Mutating a minibinder against competence protein ComFB from Piscirickettsiaceae

Target sequence: MSDLESVHNFYEKKVFDEINDNYLKSGLTENQLADMACIALNRIPPKYIRYDIDMSFYMSGQEHHEVEERVKQAVKKAYKKIKKLDDVEE

Starting binder: SEEVRELLEKAYALEFELQEILEDVRSKKEAGRISPKYRRRVEGDLKRAREILAEFKKEVARVIPPSSPEYEIAEEIIARIERLIDEIELLLQ

The two are predicted to dock like this:
């Protein structure tokens, strides 16, 4: 397995977890939730890493809170954008 | 003792992350949702955790006198980290 396969954006899992935890009962389809994830990730400057554990090892508790807030806000704004498009589609 | 405190804080951070990984693996296993990609990602993190632990052990031996209370604390953290890694590996089997 190529070492390149480990490369990923640190924020991917965090965005997916936020959506799964707080938006599954929003009435959106799975395709809309996936679109929401894309929108949220495009709002956050990416952080490409190989191992999640490296980020957690070097982050303070305050940095962890800032990351969580950044993710929550990006997902919230993505949700509002999806809902606006949904309303137009009547 | 600043160097020792920083070393122990890093060890606690590693332990915390492994506890988070353990809970995530447990949740996904209970739901039947351990994909091959997810498994490989967790296995990569465990390999990295063992490398970090090996470096931590070297620093403990270099920096902390064996007679000090901090040495016992470090050994206890190391043992907990090793158990967390082993438990996660077992869940992935």
């Amino acid at each position: 397995m190529s070492d390149l396969e480990s490369v990923h954006n640190f924020y991917e899992k965090k965005v997916f977890d936020e959506i799964n935890d707080n938006y599954l009962k929003s009435g959106l389809t799975e395709n809309q939730l996936a679109d929401m994830a894309c929108i949220a990730l495009n709002r956050i400057p990416p952080k490409y890493i190989r191992y999640d554990i490296d980020m957690s090892f070097y982050m303070s508790g305050q940095e962890h809170h800032e990351v969580e807030e950044r993710v929550k806000q990006a997902v919230k704004k993505a949700y509002k954008k999806i809902k606006k498009l949904d309303d137009v589609e009547e | 003792s600043e160097e020792v405190r920083e070393l122990l804080e890093k060890a606690y951070a590693l332990e915390f992350e492994l506890q988070e990984i353990l809970e995530d693996v447990r949740s996904k296993k209970e739901a039947g949702r351990i994909s091959p990609k997810y498994r490989r990602r967790v296995e990569g993190d465990l390999k990295r955790a063992r490398e970090i632990l090996a470096e931590f052990k070297k620093e403990v031996a270099r920096v902390i006198p064996p007679s000090s209370p901090e040495y016992e604390i470090a050994e206890e953290i190391i043992a907990r980290i090793e158990r967390l890694i082993d438990e996660i590996e077992l869940l992935l089997q």

Every structure and binding outcome here is computed rather than measured.

1. Problem: Leu14, in the binder's first helix, rests against the target's Ile53 and Phe57. Could Leu14→Ala cost the binder some of its grip? Solution: No, the predicted grip stays about as before, and the starting design remains the current lead. Alanine only grazes that patch, but binder Ile52 now reaches Ile53, which may compensate.

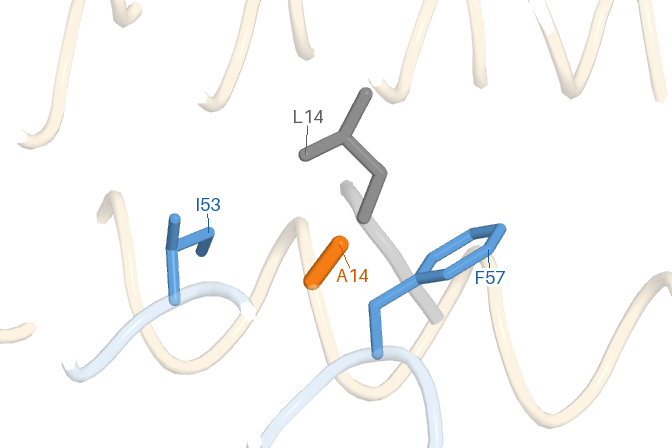
Leu14→Ala beside target Ile53 and Phe57, with the old side chain gray, the new one orange and target residues blue. Here and below, any dashes link polar atoms that lie close in one sampled model; the text goes by what most predictions agree on, which may be fewer bonds.

2. Problem: Binder Glu17 touches target Ile53 and hydrogen-bonds to Ser56, while binder Arg41 hydrogen-bonds to target His8. With Glu17→Asp and Arg41→Val, would the binder hold on more firmly? Solution: No, less firmly, the prediction says. No reliable bound structure emerges. Valine cannot make arginine's hydrogen bond, a plausible cause, though the two mutations are not separated here.

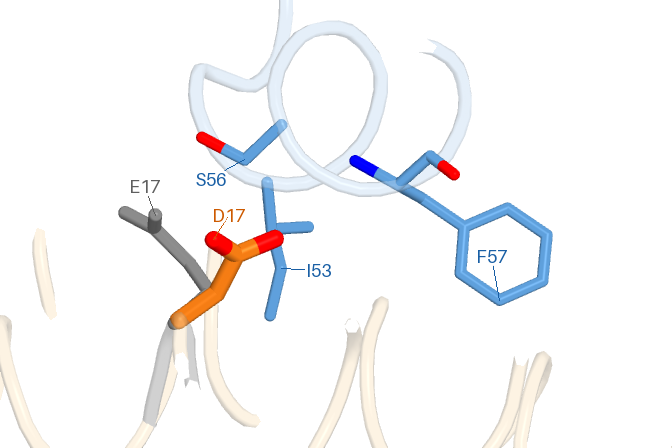
Glu17→Asp near target Ile53, Ser56 and Phe57, with the variant laid onto the earlier design's pose.

3. Problem: Binder Glu17 again has its contacts with target Ile53 and Ser56. Is binding up, down or flat after Glu17→Tyr? Solution: Flat, as modelled. Tyrosine lies against both residues without the hydrogen bond, suggesting that this bond is dispensable or that the ring makes up for it.

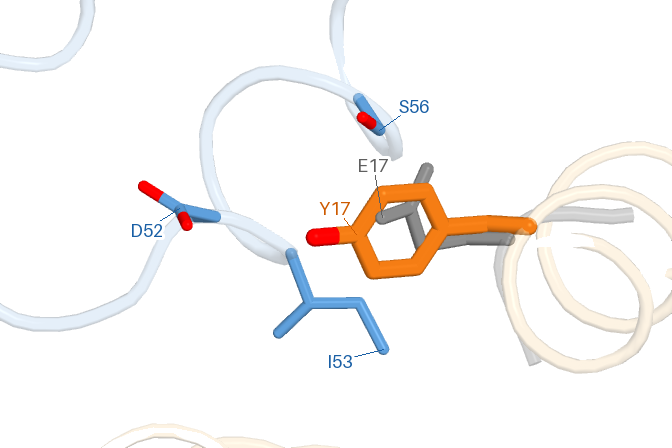
Glu17→Tyr near target Asp52, Ile53 and Ser56.

4. Problem: Binder Glu17 bonds to target Ser56, and Ile52, in the binder's second helix, leans on target Phe57. Would Glu17→Asp with Ile52→Lys be a gain or a loss? Solution: Neither is predicted. Aspartate preserves the contacts of Glu17, while lysine trades Phe57 for a salt bridge with target Asp54. That Asp17 is tolerated here casts suspicion on Arg41→Val in step 2.

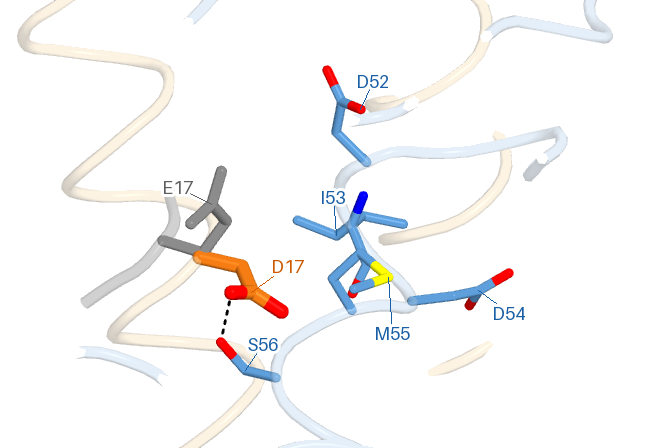
Glu17→Asp beside target residues Asp52 through Ser56.

5. Problem: Binder Glu55, in the second helix, has no lasting contact with the target. Predict the consequence of Glu55→Asp for engagement. Solution: Probably no change. The shorter acid finds no steady partner either, so little at the modelled interface differs.

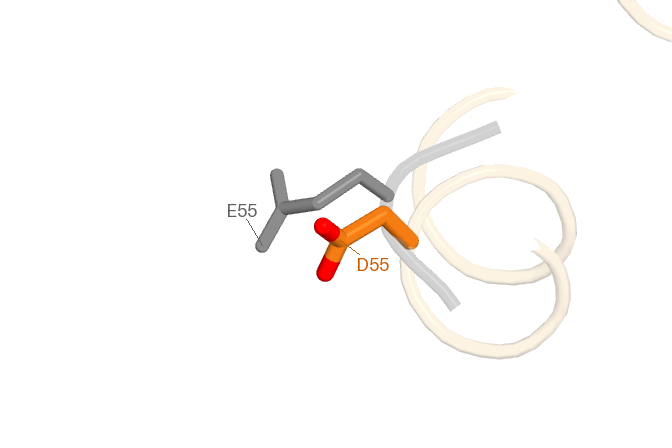
Glu55→Asp, with no target residue near enough to draw.

6. Problem: Binder Glu17 meets target Ile53 and Ser56; binder Arg48 lies along target Tyr51, Ile53 and Asp54, forming a salt bridge with the last. Would you expect Glu17→Leu with Arg48→Asn to help? Solution: No, the pair should hinder engagement, and the binder cannot be placed with confidence. Asparagine lacks arginine's reach and charge, which may matter, but Leu17 could share the blame.

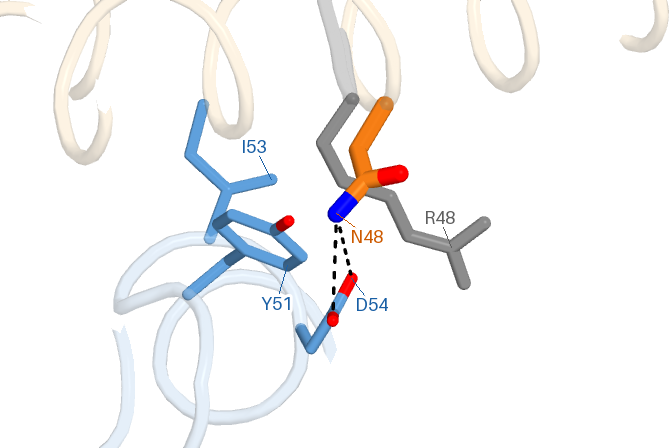
Arg48→Asn near target Tyr51, Ile53 and Asp54.

7. Problem: Binder Arg40 touches Met1 at the target's N-terminus. Could Arg40→Lys loosen the grip? Solution: No, the computed grip holds about steady. Lysine forms a salt bridge with target Glu5 instead, apparently an even exchange.

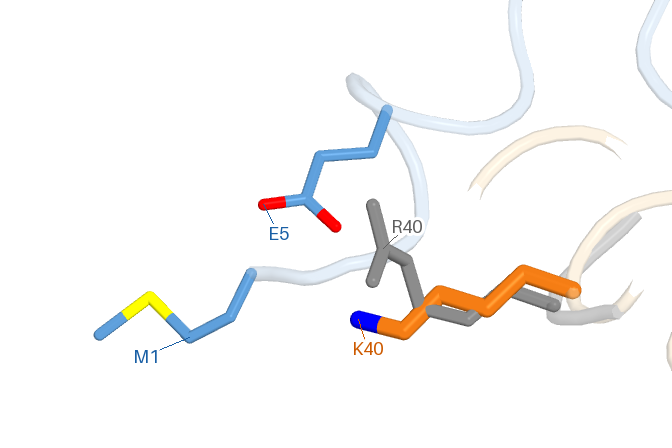
Arg40→Lys near target Met1 and Glu5.

8. Problem: Binder Asp45 hydrogen-bonds to the backbone of target Asp52, despite their like charges, and binder Ile52 contacts target Phe57. Had the binder carried Asp45→Ile and Ile52→Glu, would it hold more firmly? Solution: No, a weaker hold is predicted, with no trustworthy pose. Isoleucine cannot supply that hydrogen bond, and glutamate might be repelled by target Asp54; either could be responsible.

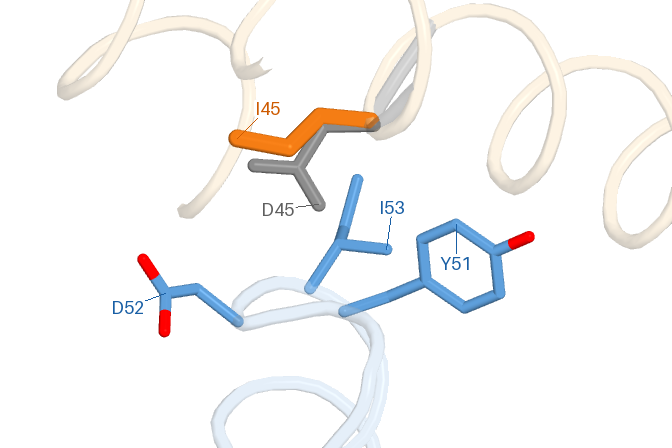
Asp45→Ile near target Tyr51, Asp52 and Ile53, with the variant laid onto the earlier design's pose.

9. Problem: Binder Asp24 forms a salt bridge with target Lys13, and binder Ile52 sits against target Phe57. Does binding go up, down or stay flat after Asp24→Asn with Ile52→Lys? Solution: Down, by prediction, and the bound arrangement is uncertain. Lys52 was tolerated in step 4, so losing the charge of Asp24 is a reasonable suspect, although that mutation is not tested alone.

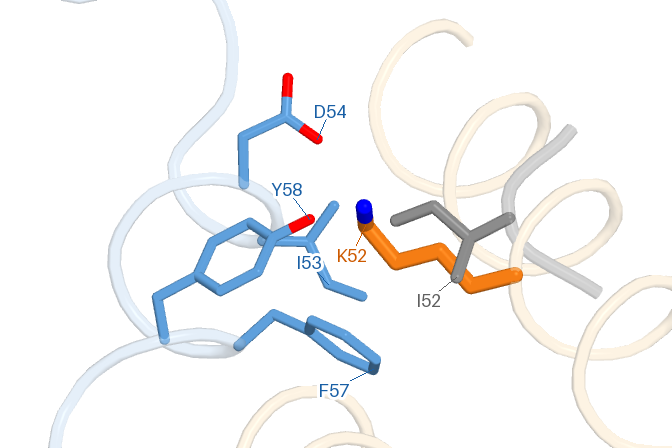
Ile52→Lys near target Ile53, Asp54, Phe57 and Tyr58.

10. Problem: Ala13, in the binder's first helix, only brushes target Ser56 and Phe57. Would Ala13→Phe be a gain or a loss for binding? Solution: A predicted gain, and this variant becomes the current lead. The ring reaches target Gly61 and His64; glycine, having no side chain, probably leaves room for it. Elsewhere, binder Ile52 picks up target Ile53 and binder Glu55 hydrogen-bonds to target Tyr58. Binder Asp45 loses its backbone bond, and binder Glu17 now sits near the like-charged target Asp52.

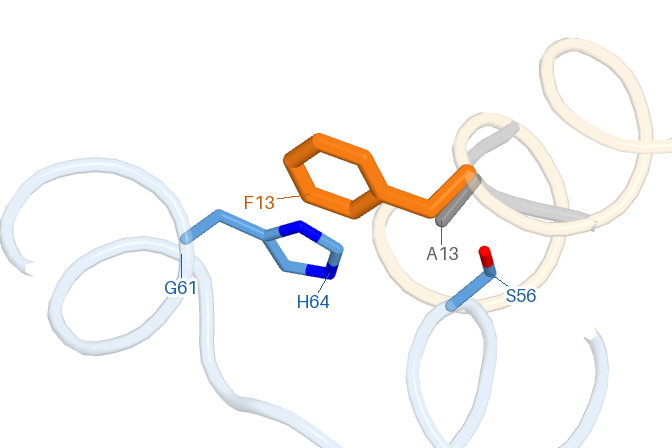
Ala13→Phe near target Ser56, Gly61 and His64, with the old binder laid onto the new pose.

11. Problem: Binder Ala11 skims target Phe57, while binder Glu17 contacts target Ile53 and Ser56, close to Asp52. Predict the consequence of Ala11→Gly with Glu17→Lys. Solution: Probably stronger engagement, and both mutations enter the current lead. Gly11 makes no steady contact. Lys17 lies along all three residues near position 17 and forms a salt bridge with Asp52. Turning repulsion into attraction is the likely benefit, though this step cannot divide the credit.

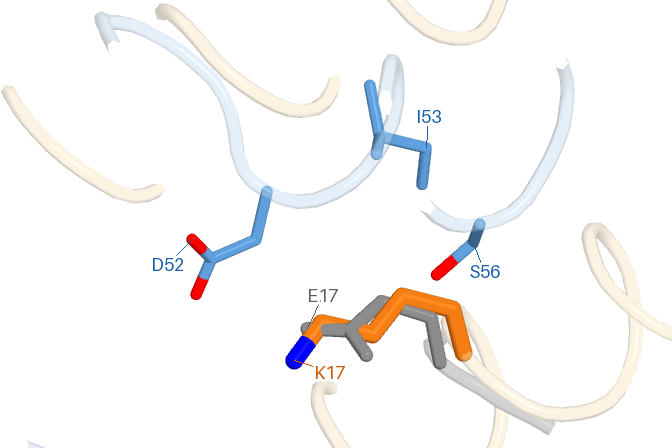
Glu17→Lys beside target Asp52, Ile53 and Ser56.

12. Problem: Binder Ile52 now touches both Ile53 and Phe57 of the target. Would you expect Ile52→Val to help the binder engage? Solution: Yes, it should help, and valine is carried forward. It keeps both contacts, while binder Lys17 slips off Ile53. The smaller side chain may fit more comfortably, but the contacts do not explain the improvement.

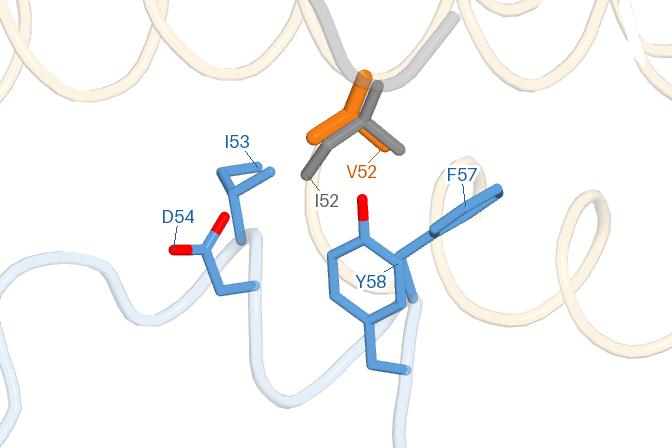
Ile52→Val near target Ile53, Asp54, Phe57 and Tyr58.

13. Problem: Binder Val52 nestles against target Ile53 and Phe57. Could Val52→Pro cost some grip? Solution: Yes, the modelled grip loosens, so valine stays. Proline retains only Phe57, and binder Glu20 comes near the like-charged target Asp17. Proline also lacks a backbone NH and may distort the second helix.

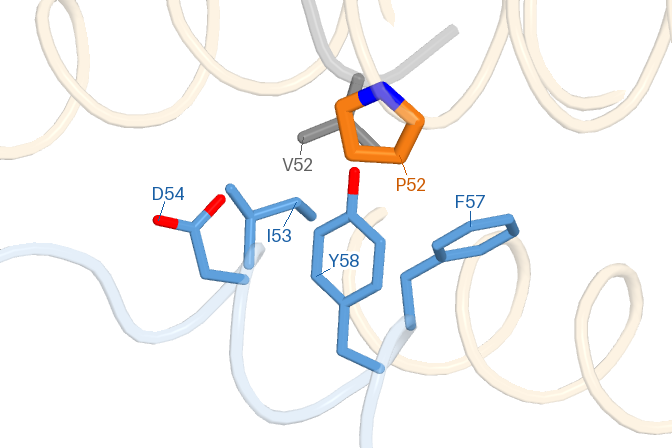
Val52→Pro near target Ile53, Asp54, Phe57 and Tyr58.

14. Problem: In the current lead, binder Asp45 hardly reaches target Tyr51, Asp52 and Ile53. With Asp45→Glu, would the binder hold on more firmly? Solution: Yes, more firmly in the prediction, and Glu45 joins the current lead. It settles against all three and hydrogen-bonds to the backbone of Asp52 and Ile53. One extra methylene seems to provide the reach, with the bonds outweighing the nearby negative charge of Asp52.

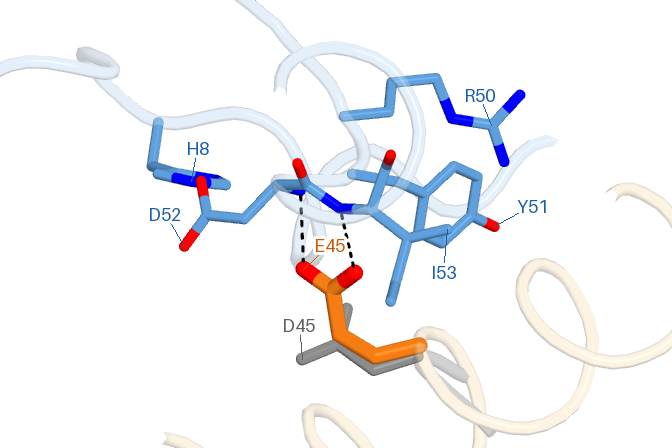
Asp45→Glu near target His8, Arg50, Tyr51, Asp52 and Ile53.

15. Problem: Binder Lys17 runs along target Asp52, Ile53 and Ser56, with a salt bridge to Asp52. Up, down or flat after Lys17→Tyr? Solution: Down, as computed. Tyrosine touches the same residues but gives up the salt bridge, and binder Glu45 and Val52 stop packing against Ile53. Tyrosine only matched glutamate in step 3, which fits the idea that positive charge is the advantage here.

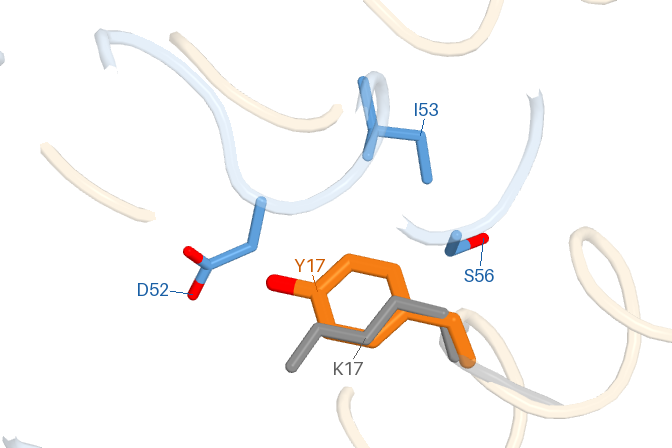
Lys17→Tyr beside target Asp52, Ile53 and Ser56.

16. Problem: Lys10, in the binder's first helix, lies against target Phe57. Would Lys10→Glu be a gain or a loss? Solution: A predicted loss. Glutamate still touches Phe57, so the contacts offer no clear explanation. A negative charge may be unwelcome by the aromatic ring or on this acidic target.

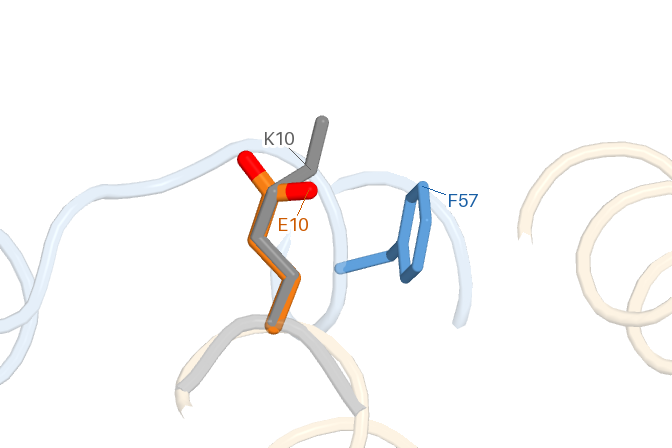
Lys10→Glu beside target Phe57.

17. Problem: Binder Glu45 contacts target Tyr51 and bonds to the backbone of Asp52 and Ile53. Predict the consequence of Glu45→Leu. Solution: Probably much weaker engagement. Leucine keeps only Tyr51 and cannot make those hydrogen bonds. Binder Lys17 also loses its salt bridge, and binder Lys37 and Arg41 lose their packing against target Glu5 and His8, respectively. Glu45 appears to anchor the surrounding interface.

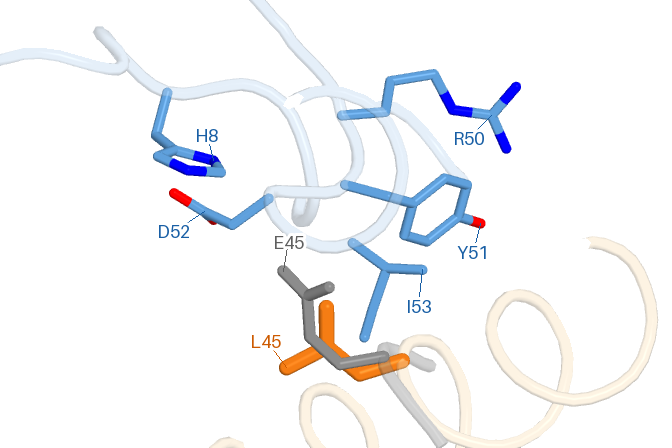
Glu45→Leu near target His8, Arg50, Tyr51, Asp52 and Ile53.

18. Problem: Binder Lys10 touches target Phe57, and binder Lys17 pairs with target Asp52. Would you expect Lys10→Asn with Lys17→Tyr to help? Solution: No, together they should hinder engagement. Asn10 stays on Phe57, and Tyr17 hydrogen-bonds to Asp52, seemingly a poor substitute for the salt bridge. Step 15 suggests that Tyr17 could account for the decline.

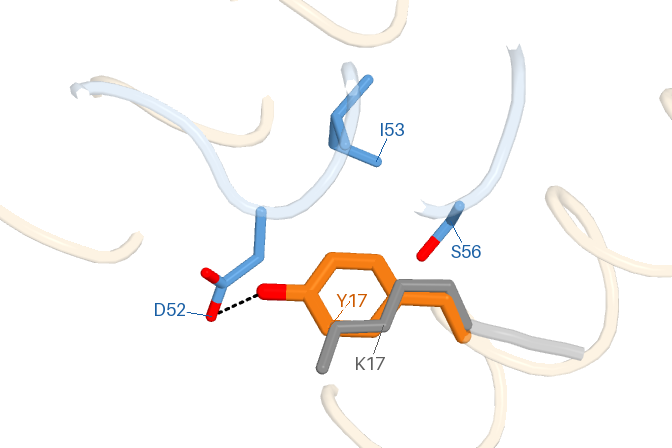
Lys17→Tyr near target Asp52, Ile53 and Ser56.

19. Problem: Binder Lys10 rests on target Phe57. Could Lys10→Asn alone cost some grip? Solution: No, the predicted grip is about the same, and the current lead stands. Asparagine keeps the contact, which points to Tyr17 as the trouble in step 18. Position 10 apparently accepts a neutral residue more readily than an acid.

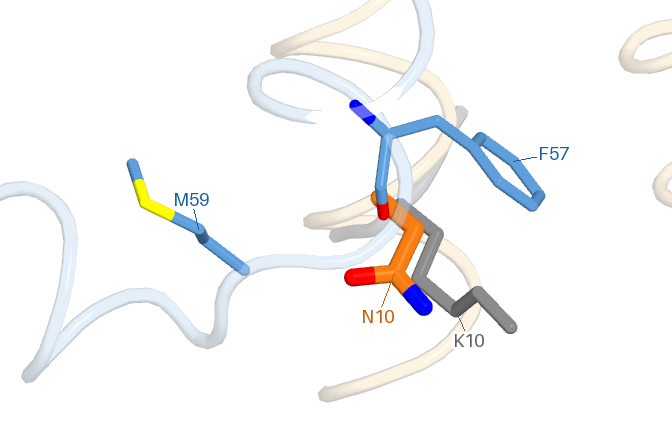
Lys10→Asn near target Phe57 and Met59.

The best design comes from step 14 and carries Ala11→Gly, Ala13→Phe, Glu17→Lys, Asp45→Glu and Ile52→Val. It has a confidently modelled interface and is predicted to bind far better than the start.

Final binder: SEEVRELLEKGYFLEFKLQEILEDVRSKKEAGRISPKYRRRVEGELKRAREVLAEFKKEVARVIPPSSPEYEIAEEIIARIERLIDEIELLLQ

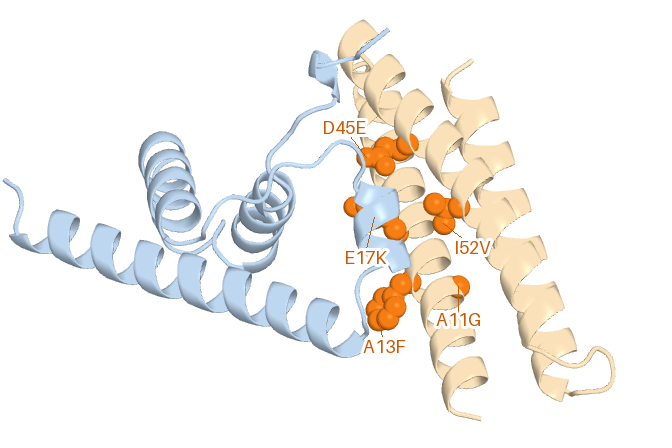
The final complex, with the target pale blue, the binder pale orange and side chains that differ from the start as orange spheres.

The predictions favor a binder that covers the target's Ile53 and Phe57 with nonpolar side chains, here Leu14, Leu18, Ile21, Ala49, Val52 and Phe56, with valine preferred to isoleucine at binder position 52. They favor an aromatic ring at position 13 reaching target Gly61 and His64, a lysine at 17 facing target Asp52, and a glutamate at 45, long enough to bond to the backbone of target Asp52 and Ile53. Binder Arg41 on target His8 and Arg48 on target Asp54 look worth keeping, as may Asp24, although each was changed only alongside another mutation. They disfavor an acid at binder position 10, tyrosine in place of Lys17, proline at 52 and, most strongly, leucine in place of Glu45.